Nanobody design against a putative quinol monooxygenase from Rhodococcus

Target sequence: MTVTTLARYEVDAESLQGVLDALLVAARLTRAEAGNLYFHAYVTDNDSIVLLEGWESQASLDEHRRTDHFQDVILGEIAPRLVSRAVETLHPAFEGEFS

Starting nanobody, numbered sequentially along the chain: QVQLQESGGGLVQAGGSLRLSCKASGIIVSSYLMTWYRQAPGKERELVALIVPSGKAYTVDSVKGRFTISRDNVQNTVYLEMNNLKPEDTAVYYCNAALLGIGIEYWGQGTQVTVSS

Predicted starting complex, target first:
């Protein structure tokens, strides 16, 4: 069963560019993981960051969280620079209508 | 004018080694996110390895332990050292430079690596 996650990062204006720089590294490495279906990063009109991620399975997402780049870049570089970080698991609102 | 020039490709037998070079002009490699990609015929381009401005390097699982990315700031060159090559490593290898912060990106022309069994 595929897993979809949405992450929202809140960041001060002075930290935004540094977080985006690190996020490019994380995004490139995450998209290269075998179990990753997609990794999309957005900046909102209020300079929040939103990540939409698709994973082949919960096991794939669990493996992602054990990678060096998740530990080093997401947790080690990005997270300490954020005002807040929230991650949600999303479920399809309509089965079959989105595939 | 920015140029990335890959070299060092060729034909090698399985188990062999090659070192690819990406010599840059018009940019300073230590200021860029430097990435090696590869593309086999009929397949999507895939990331192989990258090195960040601080010098930290990352490789994808399929080449971990066999490929090493490195950087020589004096020669303004990025390398991909490839050991224990396998037929599935056959591809055109591309060097990519991305300037963090402003989304500028440059690509080399690529160098062919062919691994025979």
């Amino acid at each position: 069963m595929t897993v979809t996650t949405l992450a929202r990062y809140e960041v001060d204006a002075e930290s935004l560019q540094g977080v985006l720089d690190a996020l490019l590294v994380a995004a490139r490495l995450t998209r290269a993981e075998a179990g990753n279906l997609y990794f999309h990063a957005y900046v909102t009109d209020n300079d929040s960051i939103v990540l939409l991620e698709g994973w082949e399975s919960q096991a794939s997402l669990d493996e992602h969280r054990r990678t060096d780049h998740f530990q080093d870049v997401i947790l080690g570089e990005i997270a300490p620079r954020l005002v807040s970080r929230a991650v949600e698991t999303l479920h399809p609102a309509f089965e079959g209508e989105f595939s | 004018q920015v140029q990335l020039q890959e070299s060092g490709g060729g034909l090698v037998q399985a188990g062999g080694s090659l070192r690819l070079s990406c010599k840059a002009s018009g940019i300073i490699v230590s200021s860029y996110l430097m990435t090696w990609y590869r593309q086999a015929p009929g397949k999507e381009r895939e990331l192989v390895a990258l090195i960040v401005p601080s010098g930290k390097a990352y490789t994808v699982d399929s080449v971990k332990g066999r490929f090493t990315i490195s950087r020589d700031n004096v020669q303004n060159t990025v390398y991909l050292e490839m050991n224990n090559l396998k037929p599935e490593d056959t591809a055109v290898y591309y060097c990519n430079a991305a300037l963090l912060g402003i989304g500028i990106e440059y690509w080399g022309q690529g160098t062919q690596v062919t691994v025979s069994s």

All structures and binding effects described here are computed predictions, not measurements.

1. What happens when the nanobody's Leu50 goes to Val in CDR2 and Leu100 to Gly in CDR3? Prediction: the candidate ranks about level with the start, which remains the working design. Val50 still touches the target's Leu29. Gly100 trades packing against the target's Asp21 and Leu24 for a backbone hydrogen bond to Asp21, which may offset the missing side chain.

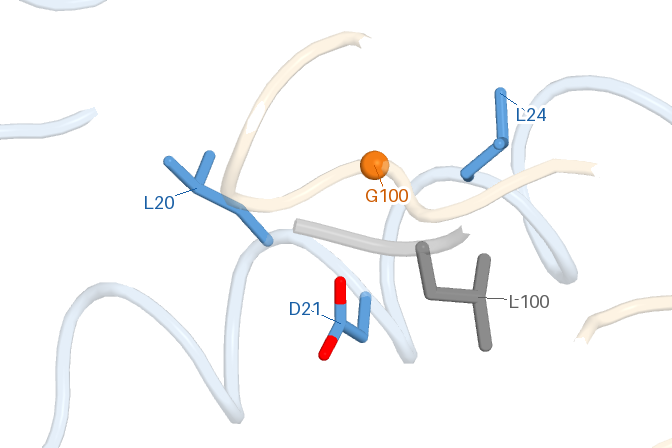
Leu100 to Gly, with the old side chain in gray, the new residue in orange and the target's Leu20, Asp21 and Leu24 in blue. Throughout, dashed lines are the polar contacts of just the one model drawn; some don't hold up in repeat predictions, and the text doesn't count them.

2. What about Leu33 to Asp in CDR1, together with Leu50 to Pro? Prediction: the pair ranks far worse. These leucines cover the target's Leu24, Val25, Arg28 and Leu29, and without them no reliable binding pose emerges. Burying a charge could be costly, as could proline's disruption of a strand.

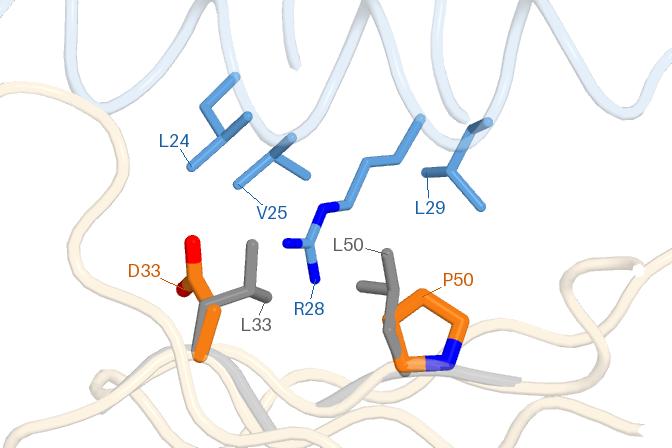
Leu33 to Asp and Leu50 to Pro, overlaid on the working design's pose, with the target's Leu24, Val25, Arg28 and Leu29.

3. How does Glu105 to Trp in CDR3 fare? Prediction: it is expected to hurt. Glu105 forms a salt bridge with the target's Arg28, while Trp105 finds no lasting contact. Charge pairing seems to matter more here than bulk.

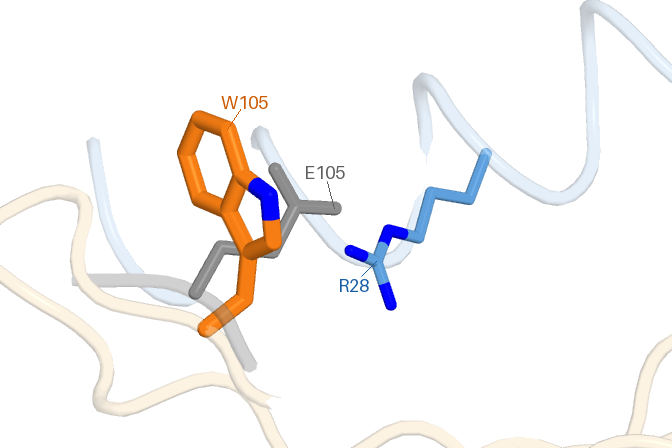
Glu105 to Trp, with the target's Arg28.

4. What does Ala57 to Thr do in CDR2? Prediction: the ranking hardly moves. Neither residue keeps in contact with the target, and the working design retains Ala57.

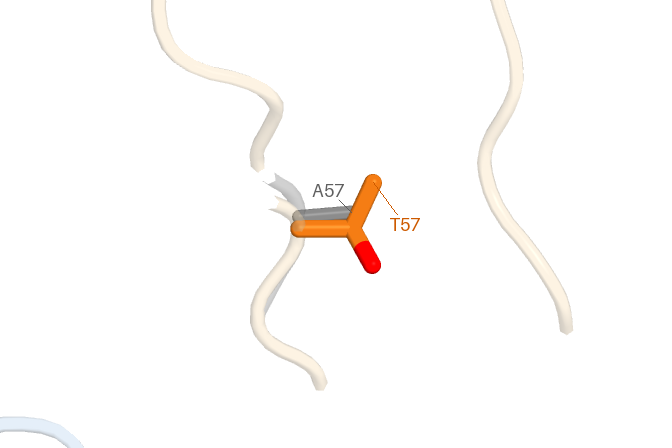
Ala57 to Thr, with no target residue close enough to draw.

5. What comes of Leu100 to Phe? Prediction: the candidate ranks about the same and is not adopted. The ring keeps leucine's contacts with the target's Asp21 and Leu24 and also reaches Val25, but the extra reach brings no clear gain.

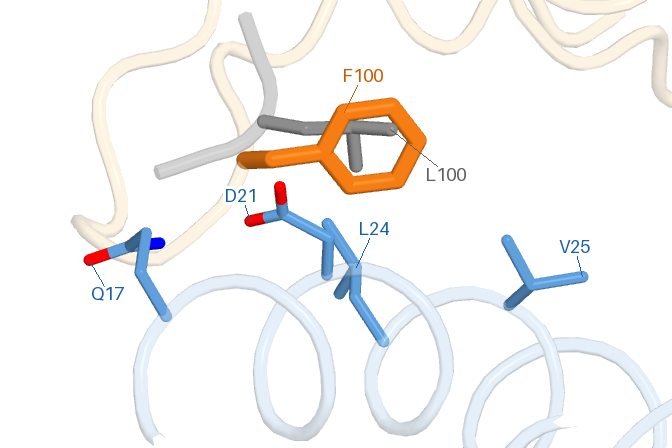
Leu100 to Phe, with the target's Gln17, Asp21, Leu24 and Val25.

6. And Leu50 to Ile with Leu100 to Tyr? Prediction: together they are expected to hurt. Ile50 touches the target's Arg28 as well as Leu29, while Tyr100 keeps Asp21 but lets go of Leu24. That lost hydrophobic contact may contribute, though neither substitution is tested alone.

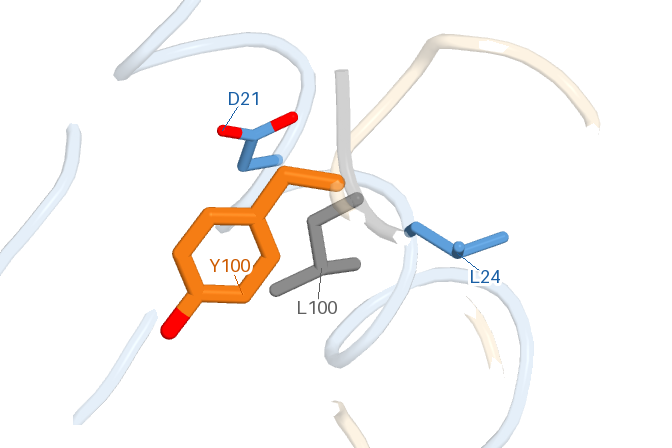
Leu100 to Tyr, with the target's Asp21 and Leu24.

7. What is the effect of Tyr58 to Arg in CDR2? Prediction: the candidate ranks much worse. Tyr58 lies against the target's Leu29, His69 and Val73, and arginine keeps only Leu29. A flexible, charged chain appears to be a poor replacement for the ring on this partly hydrophobic surface.

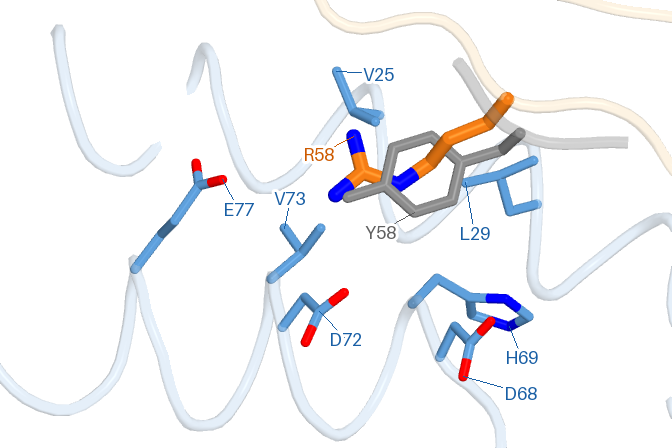
Tyr58 to Arg, with target residues including Leu29, His69 and Val73.

8. How do Ile28 to Thr in CDR1 and Val52 to Ile in CDR2 compare? Prediction: there is little change, and neither is kept. The nanobody's position 28 has no persistent target contact either way, and Ile52 rests on the target's Val25 just as valine does.

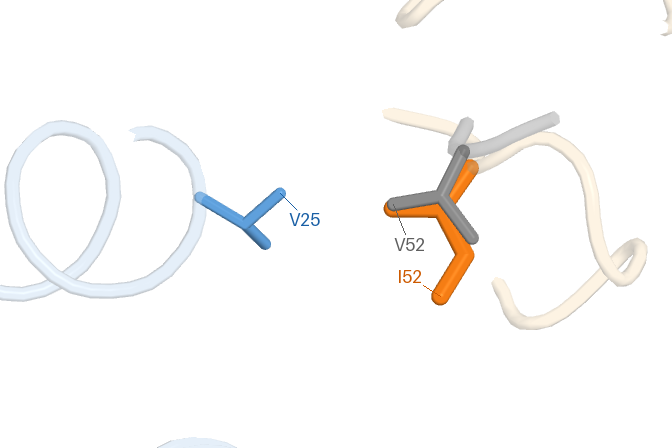
Val52 to Ile, with the target's Val25.

9. What follows from Ala98 to Lys in CDR3? Prediction: it ranks better and becomes the working design. Alanine only grazes the target's Leu24 and Arg28. Lysine packs against Leu24, while the nanobody's Leu33 loses that contact. The long hydrocarbon stem probably fills space well enough to outweigh placing a positive charge near Arg28.

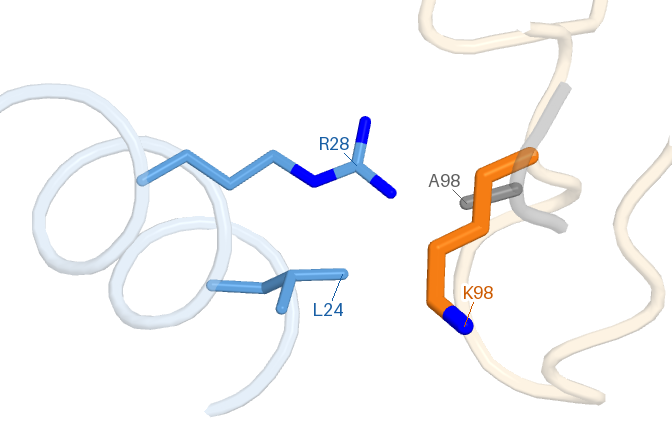
Ala98 to Lys, with the target's Leu24 and Arg28.

10. What about Lys56 to Asn and Tyr58 to Lys, both in CDR2? Prediction: they are expected to hurt badly. In the working design, Lys56 pairs with the target's Asp72, and Tyr58 contacts Leu29, Asp68, His69 and Asp72. The candidate has no dependable pose, perhaps because the salt bridge and the ring are removed together.

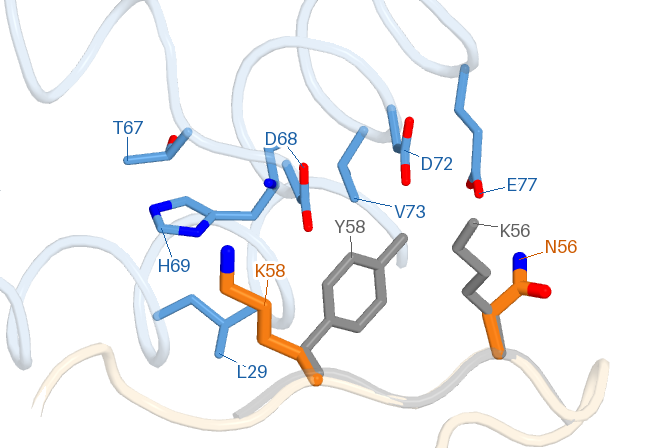
Tyr58 to Lys and Lys56 to Asn, overlaid on the working design's pose, with target residues including Leu29, Asp68, His69 and Asp72.

11. What does Ala57 to Thr do with Lys98 in place? Prediction: it again ranks about level. The position still makes no sustained contact with the target, and alanine stays.

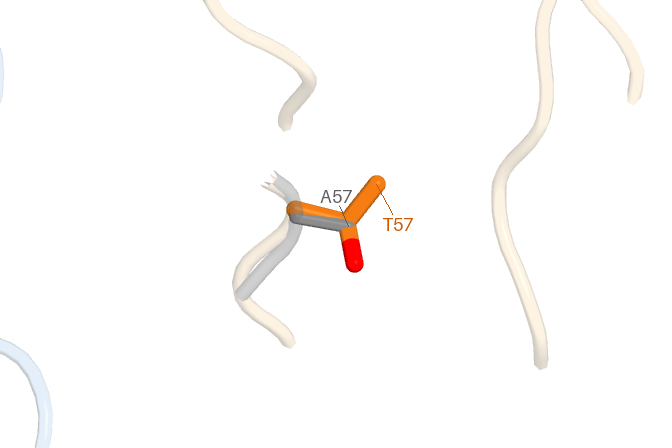
Ala57 to Thr, with no target residue within drawing distance.

12. How does Asn96 to Lys in CDR3 fare? Prediction: it ranks far worse. Asn96 hydrogen bonds to the target's Arg28, and with lysine the complex cannot be modeled with confidence. A likely reason is that a compact hydrogen bond acceptor gives way to a long side chain that repels arginine.

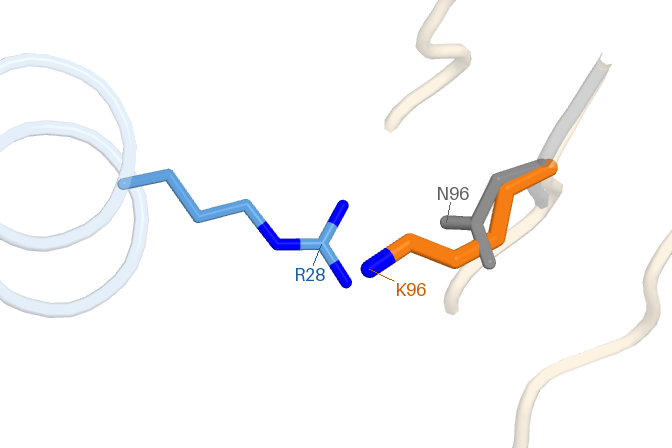
Asn96 to Lys, overlaid on the working design's pose, with the target's Arg28.

13. What happens with Tyr58 to Trp and Leu100 to Ile? Prediction: the combination is expected to hurt considerably. Trp58 keeps the target's Leu29 and reaches Val25 and Val73, but leaves Asp68, His69 and Asp72. Ile100 loses the target's Leu24, and the nanobody's Gly101 loses its backbone hydrogen bond to Asp21. Similar chemistry in a different shape may disturb either site.

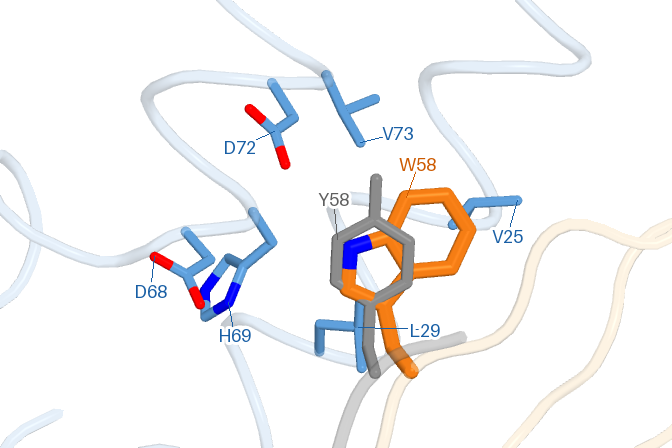
Tyr58 to Trp, with the target's Val25, Leu29, Asp68, His69, Asp72 and Val73.

14. What comes of Ala57 to Thr with Lys98 to Leu? Prediction: the candidate ranks better, and both substitutions enter the working design. Leu98 packs against the target's Leu24 and Arg28 without lysine's like charge. Thr57 stays clear of the target and changed little on its own, so the gain most likely comes from leucine's uncharged packing.

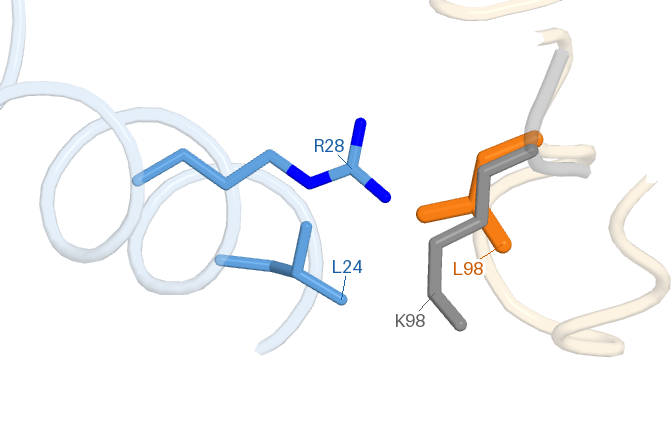
Lys98 to Leu, with the target's Leu24 and Arg28.

15. And Leu98 to Phe with Gly101 to Thr, both in CDR3? Prediction: this pair ranks much worse. Phe98 still contacts the target's Leu24 and Arg28, but Thr101 only brushes Gln17 and Asp21, and glycine's backbone hydrogen bond to Asp21 is gone. The loop may depend on glycine's flexibility, though crowding by the ring could also contribute.

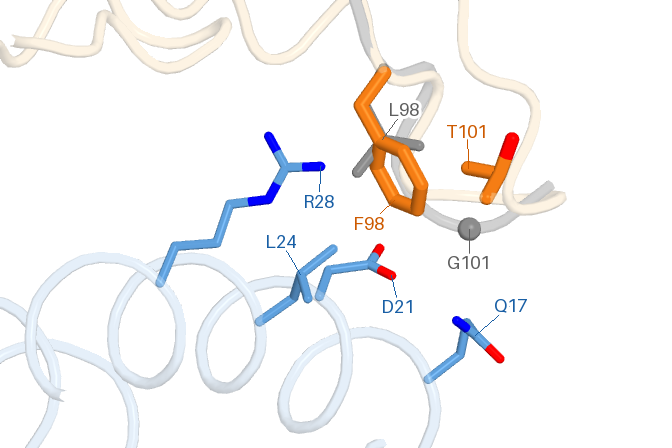
Leu98 to Phe and Gly101 to Thr, with the target's Gln17, Asp21, Leu24 and Arg28.

16. What is the effect of Tyr58 to Ile with Glu105 to Leu? Prediction: they are expected to hurt greatly. The candidate gives up the ring spanning the target's Leu29, Asp68, His69, Asp72 and Val73, along with the salt bridge to Arg28, and its placement becomes uncertain. Replacing either residue alone also ranked worse earlier, so both losses may count.

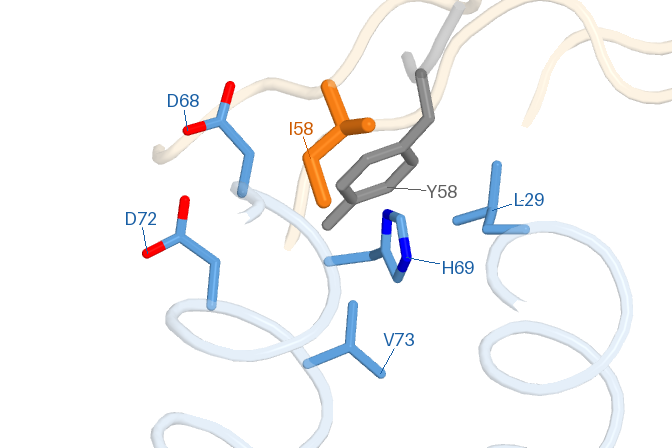
Tyr58 to Ile, with the target's Leu29, Asp68, His69, Asp72 and Val73.

17. What does Leu100 to Gly do on its own? Prediction: it ranks worse. Leucine's packing against the target's Asp21 and Leu24 dwindles to a faint touch. The backbone hydrogen bond that Gly100 made in the first candidate does not appear here, which may explain the different outcomes.

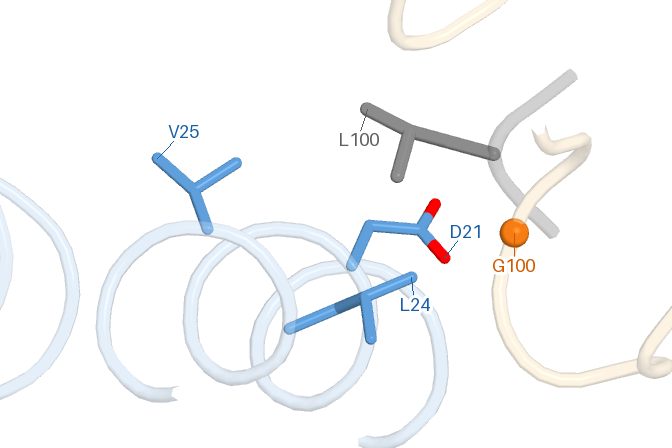
Leu100 to Gly, with the target's Asp21, Leu24 and Val25.

18. How do Leu50 to Tyr and Gly101 to Asn fare? Prediction: the candidate ranks far worse. Leu50 sits against the target's Val25 and Leu29, and Gly101 bonds to Asp21 through its backbone. With larger residues at both positions, no trustworthy pose is found. Either could be too bulky for its site.

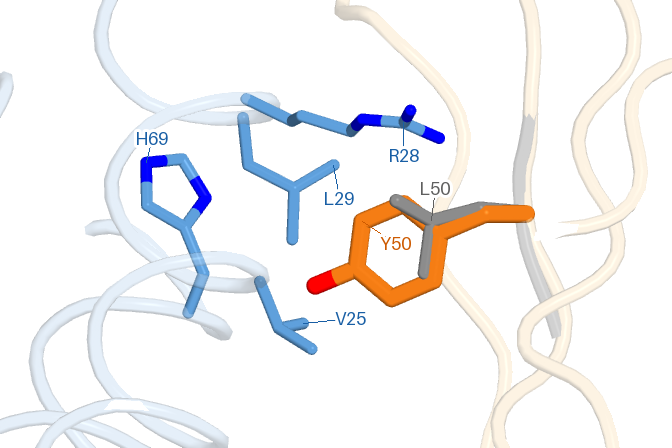
Leu50 to Tyr, overlaid on the working design's pose, with the target's Val25, Arg28, Leu29 and His69.

19. What about Leu33 to Ile? Prediction: it is expected to hurt severely. Ile33 keeps the target's Val25 but loses Arg28, and the nanobody's Leu50 also slips off Val25. The two residues are isomers, so branching closer to the backbone probably spoils a close fit.

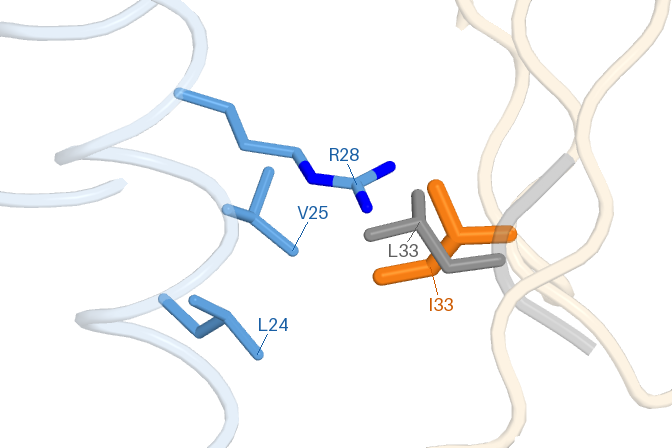
Leu33 to Ile, with the target's Leu24, Val25 and Arg28.

The best design overall is candidate 14, which differs from the start by Ala57 to Thr and Ala98 to Leu. It ranks far better than the starting nanobody, and its interface is predicted with confidence.

Final sequence: QVQLQESGGGLVQAGGSLRLSCKASGIIVSSYLMTWYRQAPGKERELVALIVPSGKTYTVDSVKGRFTISRDNVQNTVYLEMNNLKPEDTAVYYCNALLLGIGIEYWGQGTQVTVSS

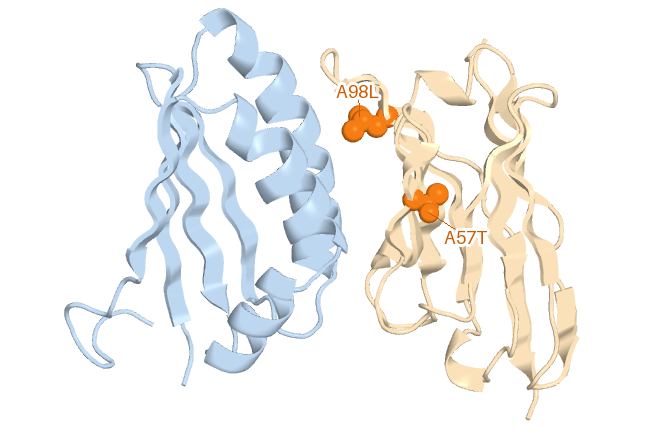
The whole final complex, with the target in pale blue, the nanobody in pale orange and the side chains that differ from the start as orange spheres.

What does this target want from a binder? The predictions favor surrounding its Arg28, on a helical surface, with polar partners and close packing. The nanobody supplies a salt bridge from Glu105, hydrogen bonds from Thr35, Tyr37 and Asn96, and nonpolar contact from Leu33, Leu47 and Leu98. Position 98 is where the gains appear, with leucine preferred to lysine and lysine to alanine.

The target's neighboring Leu24, Val25 and Leu29 suit well-fitted hydrophobic side chains at nanobody positions 33, 50, 52, 98 and 100. Position 100 tolerates phenylalanine, whereas position 33 does not accept even isoleucine. Toward the edges, the models favor Gly101 for its backbone bond to the target's Asp21, and Tyr58 for its broad contact from the target's Leu29 to His69 and Val73. The nanobody's Lys56 and Lys64 pair with the target's Asp72 and Asp68, although their individual contributions are untested.

The predictions argue against a positive charge at nanobody position 96, removing the acid at 105, replacing Tyr58, or reshaping Leu33. Adding a side chain at 101 also looks risky, though it is only tried alongside other substitutions.